# Editing a minibinder against Natterin-3

Target sequence, Natterin-3: MSGACWVGAAYGSVPEGAVHAGYDKDGGRLFVGRTFYESDIMPAKIVPNQGTAYVSYDGQEHPVMHYEVLCNVESLWKTARDGRVPPNALHVGCTKIGERLYVGRVSHDGTLTPGKVHPSHRVCYIPYDGLEIPFKEYEVLVTK

Starting minibinder sequence: MDEAKEAQIRLVKFFMRMVEESNSPESLKFILENFLEASTNISEEEKEKVKERLKKISPKNIEEMKKFLKEVFEEEIKKLQ

The predicted pose of the binder on its target:
């Protein structure tokens, strides 16, 4: 485990060293998490200013109160599209049928919002404004 | 090969990876609880027994917690193979 460090947290909290993923419309920082939802393990958008985190699932944005926070890795983001990920993409999640999920990020509506890259669906989804919104072009969090 | 079994093995292996990457006792408890919730091969009595065993490990002893969880997950993989 070369450097990735996942720390349990809740209610919007992030520990020291948390990876900054982007910013919300109000300028608040957004962070990279992972959590369980509907038997999937998936990236989460941690929103300290709102005291919660969110995941996207089945067309909707869902609040989740408990999660792990990605810490102590350098943020390196590479552009990608159509569900593709670079060779060193950080493997963050796994669907209930065993498909790999990765952390993505999309500039949308004045925000830079983290989400989940779903290769078989050929998109990155972000949880935003109550919705699960797909994008064919996105950035992927990579290591090394 | 049974596609559902292969998928479940991949998922259990990912739980094991999450344990190795975790740095907090709360995270390890969270991982176990979600593993057990997703499991269909473990009786409710056995699930409660596993949870109680983890509670008895000091949260200061992260490595012992990890070792225990790996054993639980390795046993599940054996059942699926």
């Amino acid at each position: 485990m070369s450097g990735a460090c996942w720390v349990g947290a809740a209610y919007g909290s992030v520990p020291e060293g948390a990876v900054h993923a982007g910013y919300d419309k109000d300028g608040g920082r957004l962070f990279v998490g992972r959590t369980f939802y509907e038997s999937d393990i998936m990236p989460a958008k941690i929103v300290p200013n709102q005291g919660t985190a969110y995941v996207s699932y089945d067309g909707q944005e869902h609040p989740v109160m408990h999660y792990e926070v990605l810490c102590n890795v350098e943020s390196l983001w590479k552009t990608a599209r159509d569900g593709r990920v670079p060779p060193n993409a950080l493997h963050v999640g796994c669907t209930k049928i065993g498909e790999r999920l990765y952390v993505g990020r999309v500039s949308h509506d004045g925000t830079l919002t983290p989400g989940k890259v779903h290769p078989s669906h050929r998109v990155c989804y972000i949880p935003y404004d109550g919705l699960e919104i797909p994008f064919k072009e996105y950035e992927v969090l990579v290591t090394k | 090969m049974d596609e559902a079994k292969e998928a479940q093995i991949r998922l259990v292996k990912f739980f094991m990876r999450m344990v190795e990457e975790s740095n907090s006792p709360e995270s390890l408890k969270f991982i176990l609880e979600n593993f057990l919730e997703a499991s269909t091969n473990i009786s409710e009595e056995e699930k409660e027994k596993v949870k109680e065993r983890l509670k008895k490990i000091s949260p200061k002893n992260i490595e012992e917690m990890k070792k225990f969880l790996k054993e639980v997950f390795e046993e599940e993989i054996k059942k699926l193979q």

All structures and outcomes here are computed predictions, with no binding measurements behind them.

## Phe14→Ile and Glu21→Asp

The variant carrying Phe14→Ile and Glu21→Asp ranked lower than its parent, the starting design, and was dropped. In the parent's first helix, Phe14 lay against target Ile41 and the stretch from His91 to Cys94. Binder Glu21 formed a salt bridge with target Arg34 and met target Trp6 through packing and a backbone hydrogen bond. The variant could not be placed reliably. Its shorter side chains may have fallen short of these partners, but their effects could not be separated.

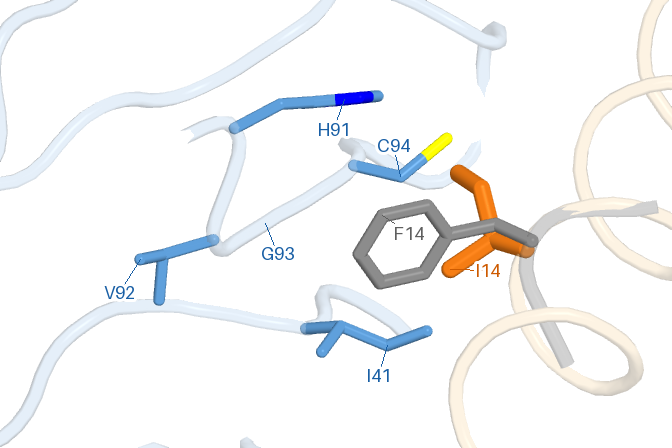
Phe14→Ile overlaid on the parent's pose, with the old side chain gray, the new one orange, and target Ile41 and His91 to Cys94 blue. Each close-up shows one of several predicted models, with close polar atoms joined by dashes; the text goes by what most predictions agree on, which may be fewer bonds.

## Ser27→Gly

Ser27→Gly was predicted to be highly advantageous, and this variant became the parent. Ser27, in the binder's second helix, had packed against target Glu68 and hydrogen-bonded to it, whereas glycine only grazed target Gly8 and Glu68. New hydrogen bonds appeared elsewhere, from binder Ser22 to target Glu68 and between the binder's Met18 backbone and target Arg34. Removing the side chain probably let the binder settle more snugly, which would explain how giving up a hydrogen bond could pay.

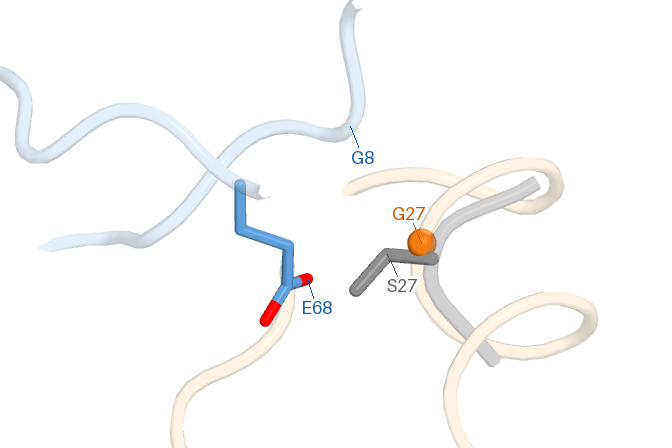
Ser27→Gly beside target Gly8 and Glu68.

## Phe30→Val

Phe30→Val was expected to hurt badly and was not kept. From the binder's second helix, Phe30 had rested on target Thr35, Phe36, His66 and Tyr67, a largely aromatic surface well suited to a flat ring. No dependable pose emerged with valine, which is also hydrophobic but probably too short to cover that patch.

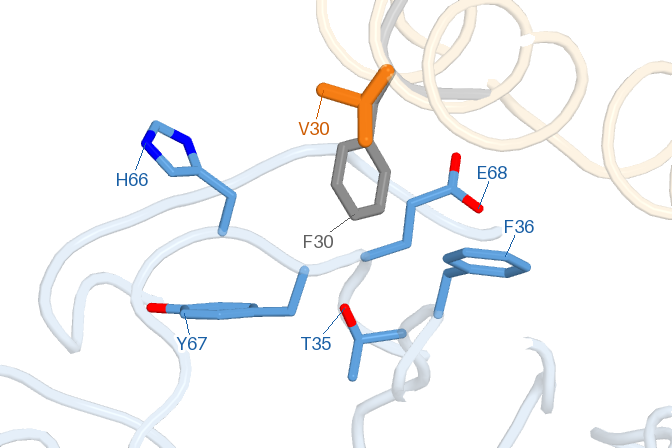
Phe30→Val with target Thr35, Phe36, His66, Tyr67 and Glu68.

## Met18→Ile

With Met18→Ile, the design ranked lower, so methionine stayed. At this first-helix position, isoleucine preserved the backbone hydrogen bond to target Arg34 and the packing against Arg34 and Phe36, but lost target Ile41. Binder Arg17 gained a hydrogen bond to the target's His91 backbone, evidently without making up the difference. Methionine's long, flexible chain seemed to reach where a branched one could not.

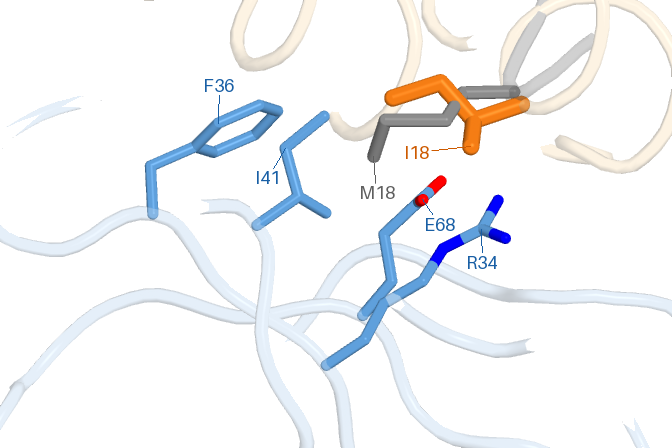
Met18→Ile among target Arg34, Phe36, Ile41 and Glu68.

## Phe30→Tyr

Phe30→Tyr was predicted to be severely damaging, and the parent stood. The original ring's fit against target Thr35, Phe36, His66 and Tyr67 gave way to an uncertain pose. Tyrosine adds only a hydroxyl, so the site may have had little tolerance for extra length or polarity at the ring's tip.

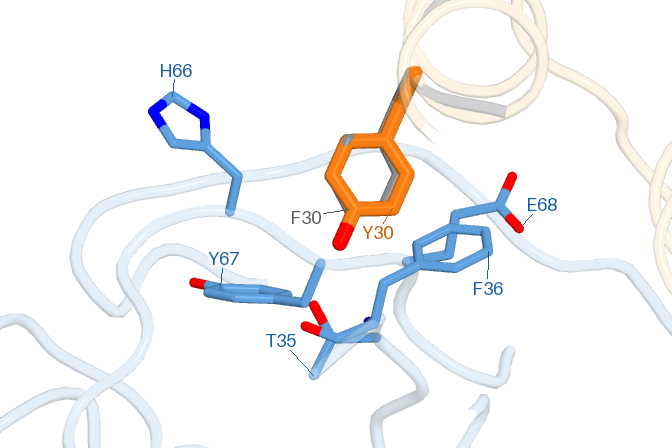
Phe30→Tyr overlaid on the parent's pose, near target Thr35, Phe36 and His66 to Glu68.

## Asn23→Gln and Ser24→Asn

Together, Asn23→Gln and Ser24→Asn were expected to help, and both were carried forward. They lay in the loop joining the binder's first two helices. Gln23 retained the contact with target Cys5 and the backbone hydrogen bond with Trp6, while adding packing against target Trp6 and Val7. Asn24, like the serine before it, touched target Val7 and bonded to the Gly8 backbone.

Elsewhere, binder Leu11 picked up target Ile41, and binder Glu26 picked up target Gly8. Glutamine's longer reach was a plausible source of the gain, although neither edit was tried alone.

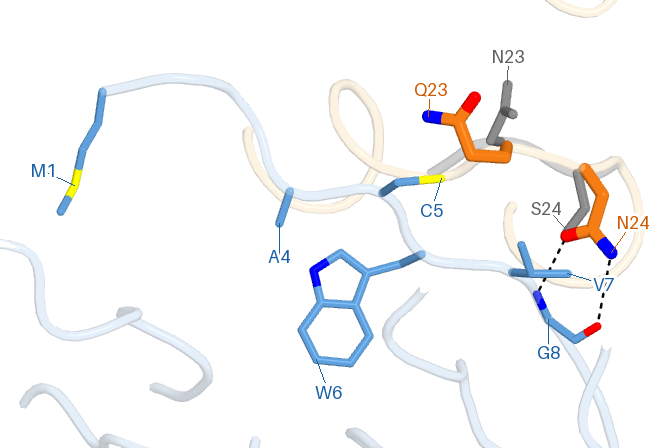
Asn23→Gln and Ser24→Asn alongside target Met1 and Ala4 to Gly8.

## Leu11→Lys, Phe14→Leu, Gln23→Ile and Gly27→Ala

The combination of Leu11→Lys, Phe14→Leu, Gln23→Ile and Gly27→Ala ranked far lower and was discarded. It gave no trustworthy pose, leaving only the parent's contacts as clues. Lysine brought a charge to where leucine had met target Ile41 and Cys94, and Leu14 removed the ring beside it. Ile23 put a branched side chain by target Cys5 to Val7, while Ala27 restored bulk near target Gly8 and Glu68. Any of these could have contributed.

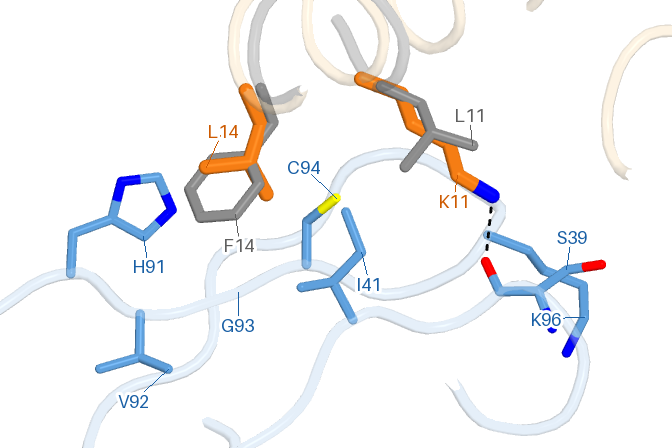
Phe14→Leu and Leu11→Lys with target Ser39, Ile41, His91 to Cys94 and Lys96.

## Ala7→Gly, Val12→Tyr, Leu69→Ile and Phe73→Ile

A variant with Ala7→Gly, Val12→Tyr, Leu69→Ile and Phe73→Ile ranked higher and became the parent. In the binder's first helix, Ala7 had leaned on target Ile97, whereas glycine merely brushed Lys96 to Gly98. Binder position 12, in the same helix, and positions 69 and 73, in the fourth, had no consistent target contact before or after. Binder Arg17 also stopped packing against target His91. These contacts did not explain the gain, and no single edit could be credited.

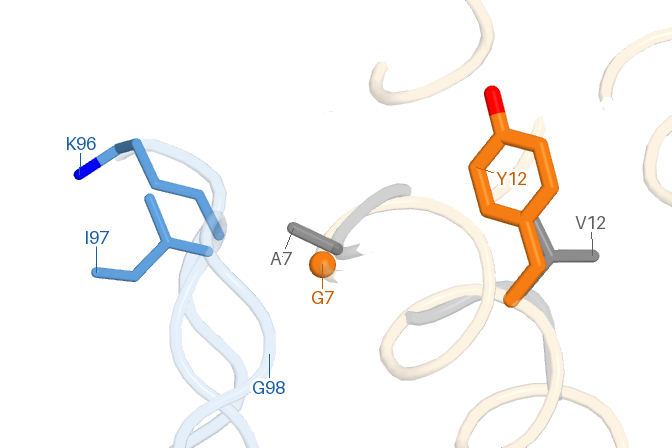
Ala7→Gly and Val12→Tyr, shown with target Lys96, Ile97 and Gly98.

## Arg10→Gln, Glu21→Gly, Ser22→Val and Phe30→Met

Arg10→Gln, Glu21→Gly, Ser22→Val and Phe30→Met were jointly predicted to be very damaging, and none was kept. In the parent, Arg10 had hydrogen-bonded to the target backbone at Ile97 and Gly98, Glu21 had engaged target Trp6 and Arg34, and Ser22 had bonded to target Glu68. Binder Phe30 had covered target Thr35, His66 and Tyr67. The variant's placement was unresolved, perhaps because it altered polar anchors and aromatic packing at once.

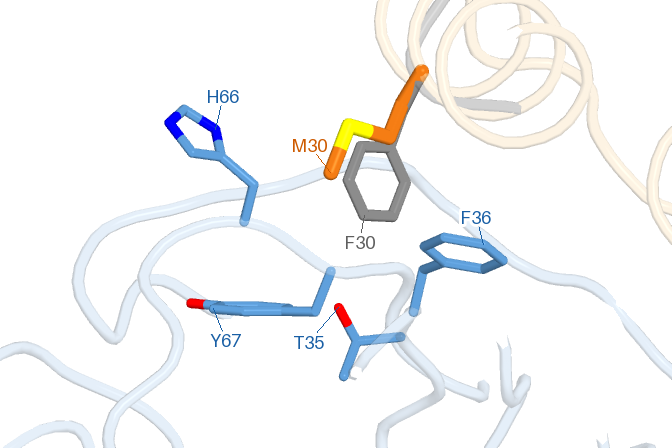
Phe30→Met overlaid on the parent's pose, by target Thr35, Phe36, His66 and Tyr67.

## Phe14→Glu and Glu26→Arg

The pair Phe14→Glu and Glu26→Arg was predicted to be tolerated, ranking about level with the parent, which was retained. Glu14 lost target His91 and Val92 but still lay against Ile41, Gly93 and Cys94, and it added a hydrogen bond to the Gly93 backbone. In the second helix, Arg26 touched target Gly8 and Ala9 as glutamate had. Binder Arg17 regained its packing against target His91.

Exposed backbone can offer a polar side chain a partner, so the new bond may have offset the lost ring. Compensation by Arg26 was also possible.

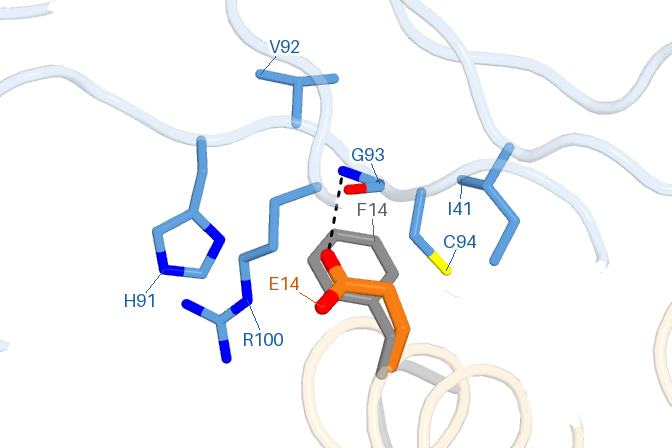
Phe14→Glu with target Ile41, His91 to Cys94 and Arg100.

## Phe14→Met and Glu21→Trp

Combining Phe14→Met with Glu21→Trp was expected to hurt, and the parent stayed. Met14 reached the same target residues as phenylalanine. Trp21 kept the backbone hydrogen bond with target Trp6, but lost glutamate's other contacts with that residue and the salt bridge to target Arg34. The contacts made position 21 the likelier cause, though methionine might also have packed less well.

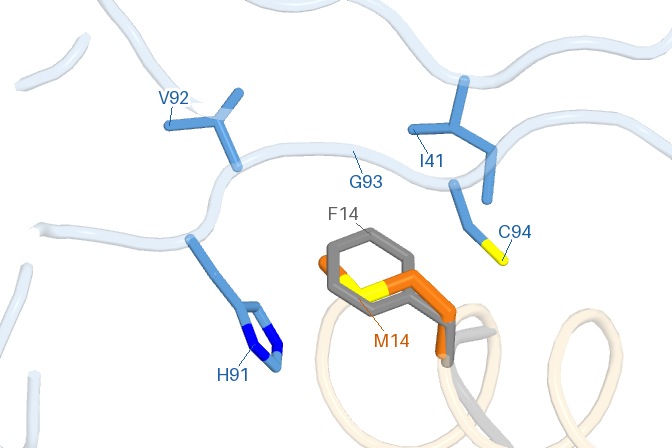
Phe14→Met against target Ile41 and His91 to Cys94.

## Phe30→Leu

Phe30→Leu ranked far below the parent and was set aside. Whereas phenylalanine had sat on target Thr35, His66 and Tyr67, leucine made no lasting contact with the target. As with valine, hydrophobicity alone appeared insufficient without the ring's reach and flat shape.

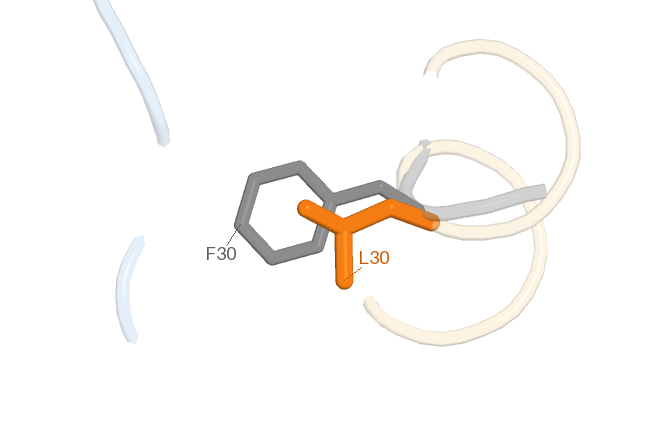
Phe30→Leu with the parent overlaid on the variant's pose and no target residue near enough to draw.

## Asn41→Glu

Asn41→Glu left the ranking essentially unchanged and was not adopted. This binder loop position did not engage the target with either side chain, which probably explains why the added charge mattered little. Binder Arg17 resumed packing against target His91, with no evident benefit.

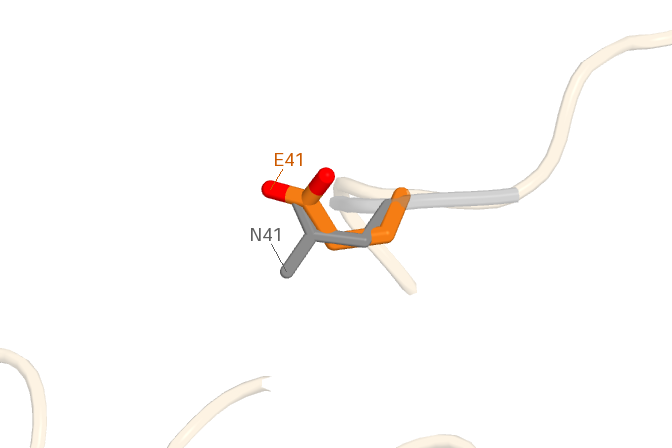
Asn41→Glu, with no target residue close enough to show.

## Arg10→His and Phe14→Leu

Arg10→His with Phe14→Leu was predicted to be strongly damaging, so neither was carried forward. His10 packed against target Cys94 and Gly98 and kept the hydrogen bond to the Gly98 backbone, but lost the one to Ile97. Leu14 held on to target Ile41, Gly93 and Cys94 while losing His91 and Val92, although binder Arg17 gained packing against His91.

Arginine's long chain and multiple hydrogen-bond donors may have bridged the target backbone in a way histidine could not. Leucine, unlike the earlier glutamate, also offered no new bond in exchange for the ring. Each edit's share remained unknown.

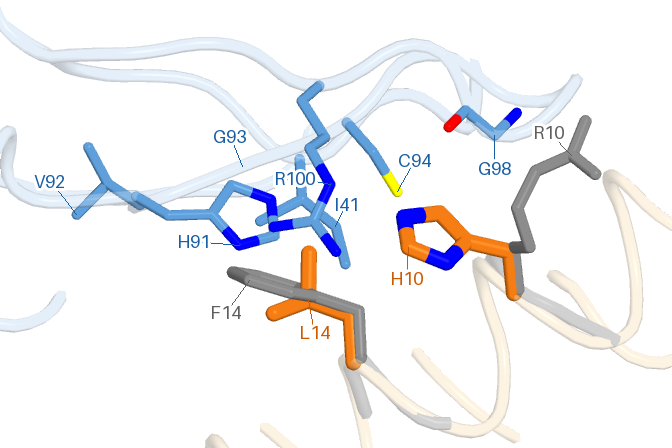
Phe14→Leu and Arg10→His with target Ile41, His91 to Cys94, Gly98 and Arg100.

## Phe14→Arg and Phe30→Gln

The variant bearing Phe14→Arg and Phe30→Gln ranked much lower and was dropped. It replaced both the ring facing target Ile41 and His91 to Cys94 and the ring facing target Thr35, His66 and Tyr67. No convincing pose resulted. Given the earlier single edits, losing Phe30 could have been enough, so this said little about arginine at position 14.

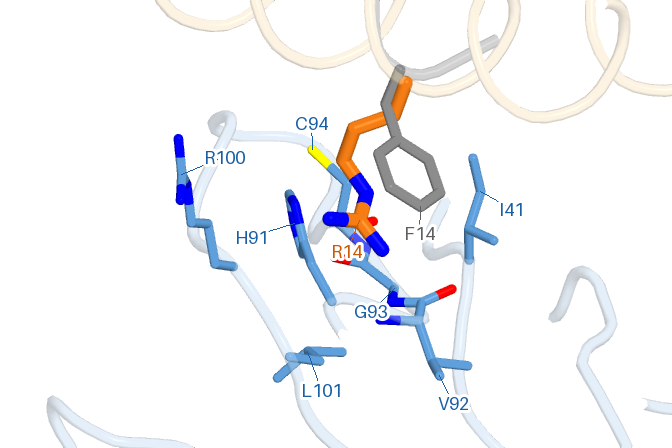
Phe14→Arg overlaid on the parent's pose, with target Ile41, His91 to Cys94, Arg100 and Leu101.

## Phe30→Tyr on the updated parent

On this later parent, Phe30→Tyr was again expected to hurt greatly, and phenylalanine remained. This time the contacts could be read: tyrosine hydrogen-bonded to target Thr35 and the His66 backbone. It still packed against His66, but no longer against Thr35 or Tyr67, and the binder's Met18 backbone lost its bond to target Arg34. Accommodating the hydroxyl may have shifted the ring and its neighbours, costing more than the new bonds returned.

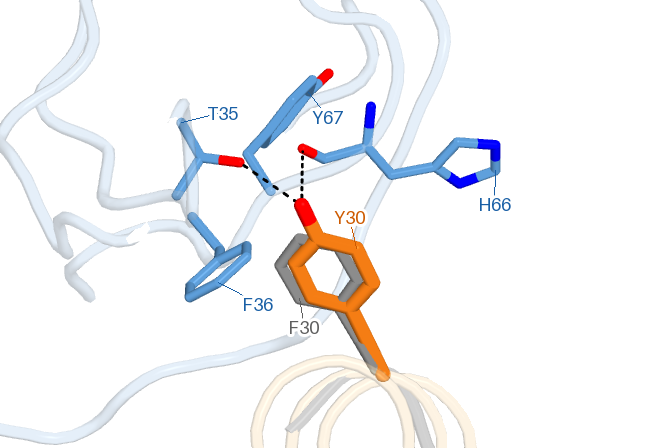
Phe30→Tyr beside target Thr35, Phe36, His66 and Tyr67.

## Glu37→Gln

Glu37→Gln was predicted to be tolerated but brought no clear gain, so the parent was kept. Neither residue at this second-helix position made a persistent target contact, suggesting that its charge contributed little to the interface.

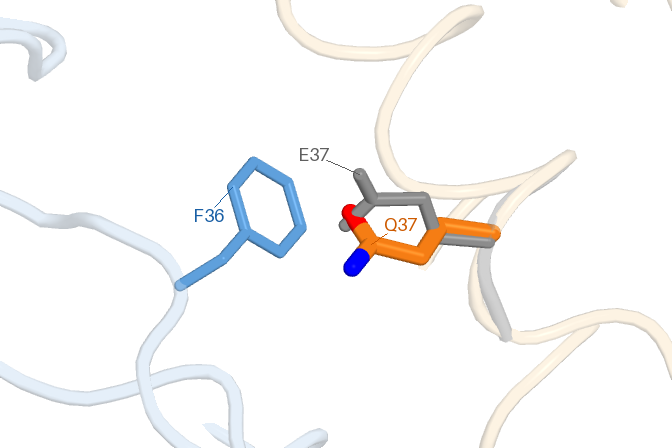
Glu37→Gln, shown with target Phe36.

## The final design and what the predictions favor

The best design overall carried Ala7→Gly, Val12→Tyr, Asn23→Gln, Ser24→Asn, Ser27→Gly, Leu69→Ile and Phe73→Ile. It ranked far higher than the starting design, and its interface was predicted with confidence.

Final sequence: MDEAKEGQIRLYKFFMRMVEESQNPEGLKFILENFLEASTNISEEEKEKVKERLKKISPKNIEEMKKFIKEVIEEEIKKLQ

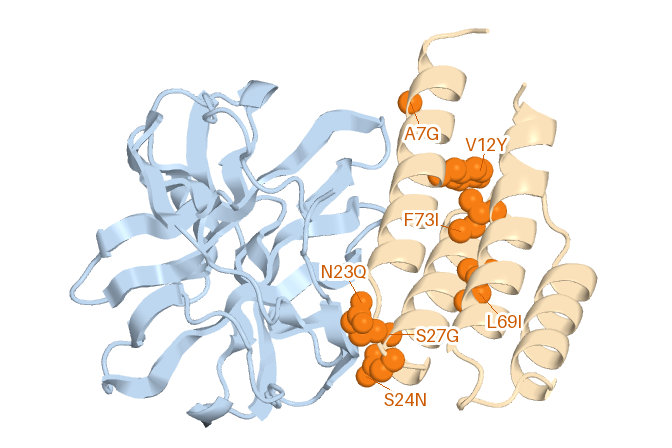
The final complex, with the target pale blue, the binder pale orange and side chains that differ from the start as orange spheres.

The predictions most clearly favored a close fit along the binder's second helix: glycine at position 27, near target Gly8 and Glu68, and phenylalanine at position 30, against target Thr35, His66 and Tyr67. In the preceding loop, they favored Gln23 and Asn24 as a pair, following the target from Cys5 to Gly8, with binder Ser22 bonding to target Glu68.

In the first helix, they preferred flexible methionine to isoleucine at position 18, where it joined binder Leu11, Phe14 and Phe15 around target Ile41. Long, charged side chains also appeared useful, with Arg10 reaching the target backbone at Ile97 and Gly98, and Glu21 meeting target Trp6 and Arg34, though that evidence came only from combined edits. Position 14 suited phenylalanine but did not strictly need a ring, since a hydrogen-bonding glutamate was tolerated alongside Arg26.

Changing the charge at binder positions 37 and 41 made little predicted difference. The edits to avoid were those that gave up the Arg10 or Glu21 anchors, shortened the reach of Met18 or, above all, replaced Phe30, even with something as similar as leucine or tyrosine.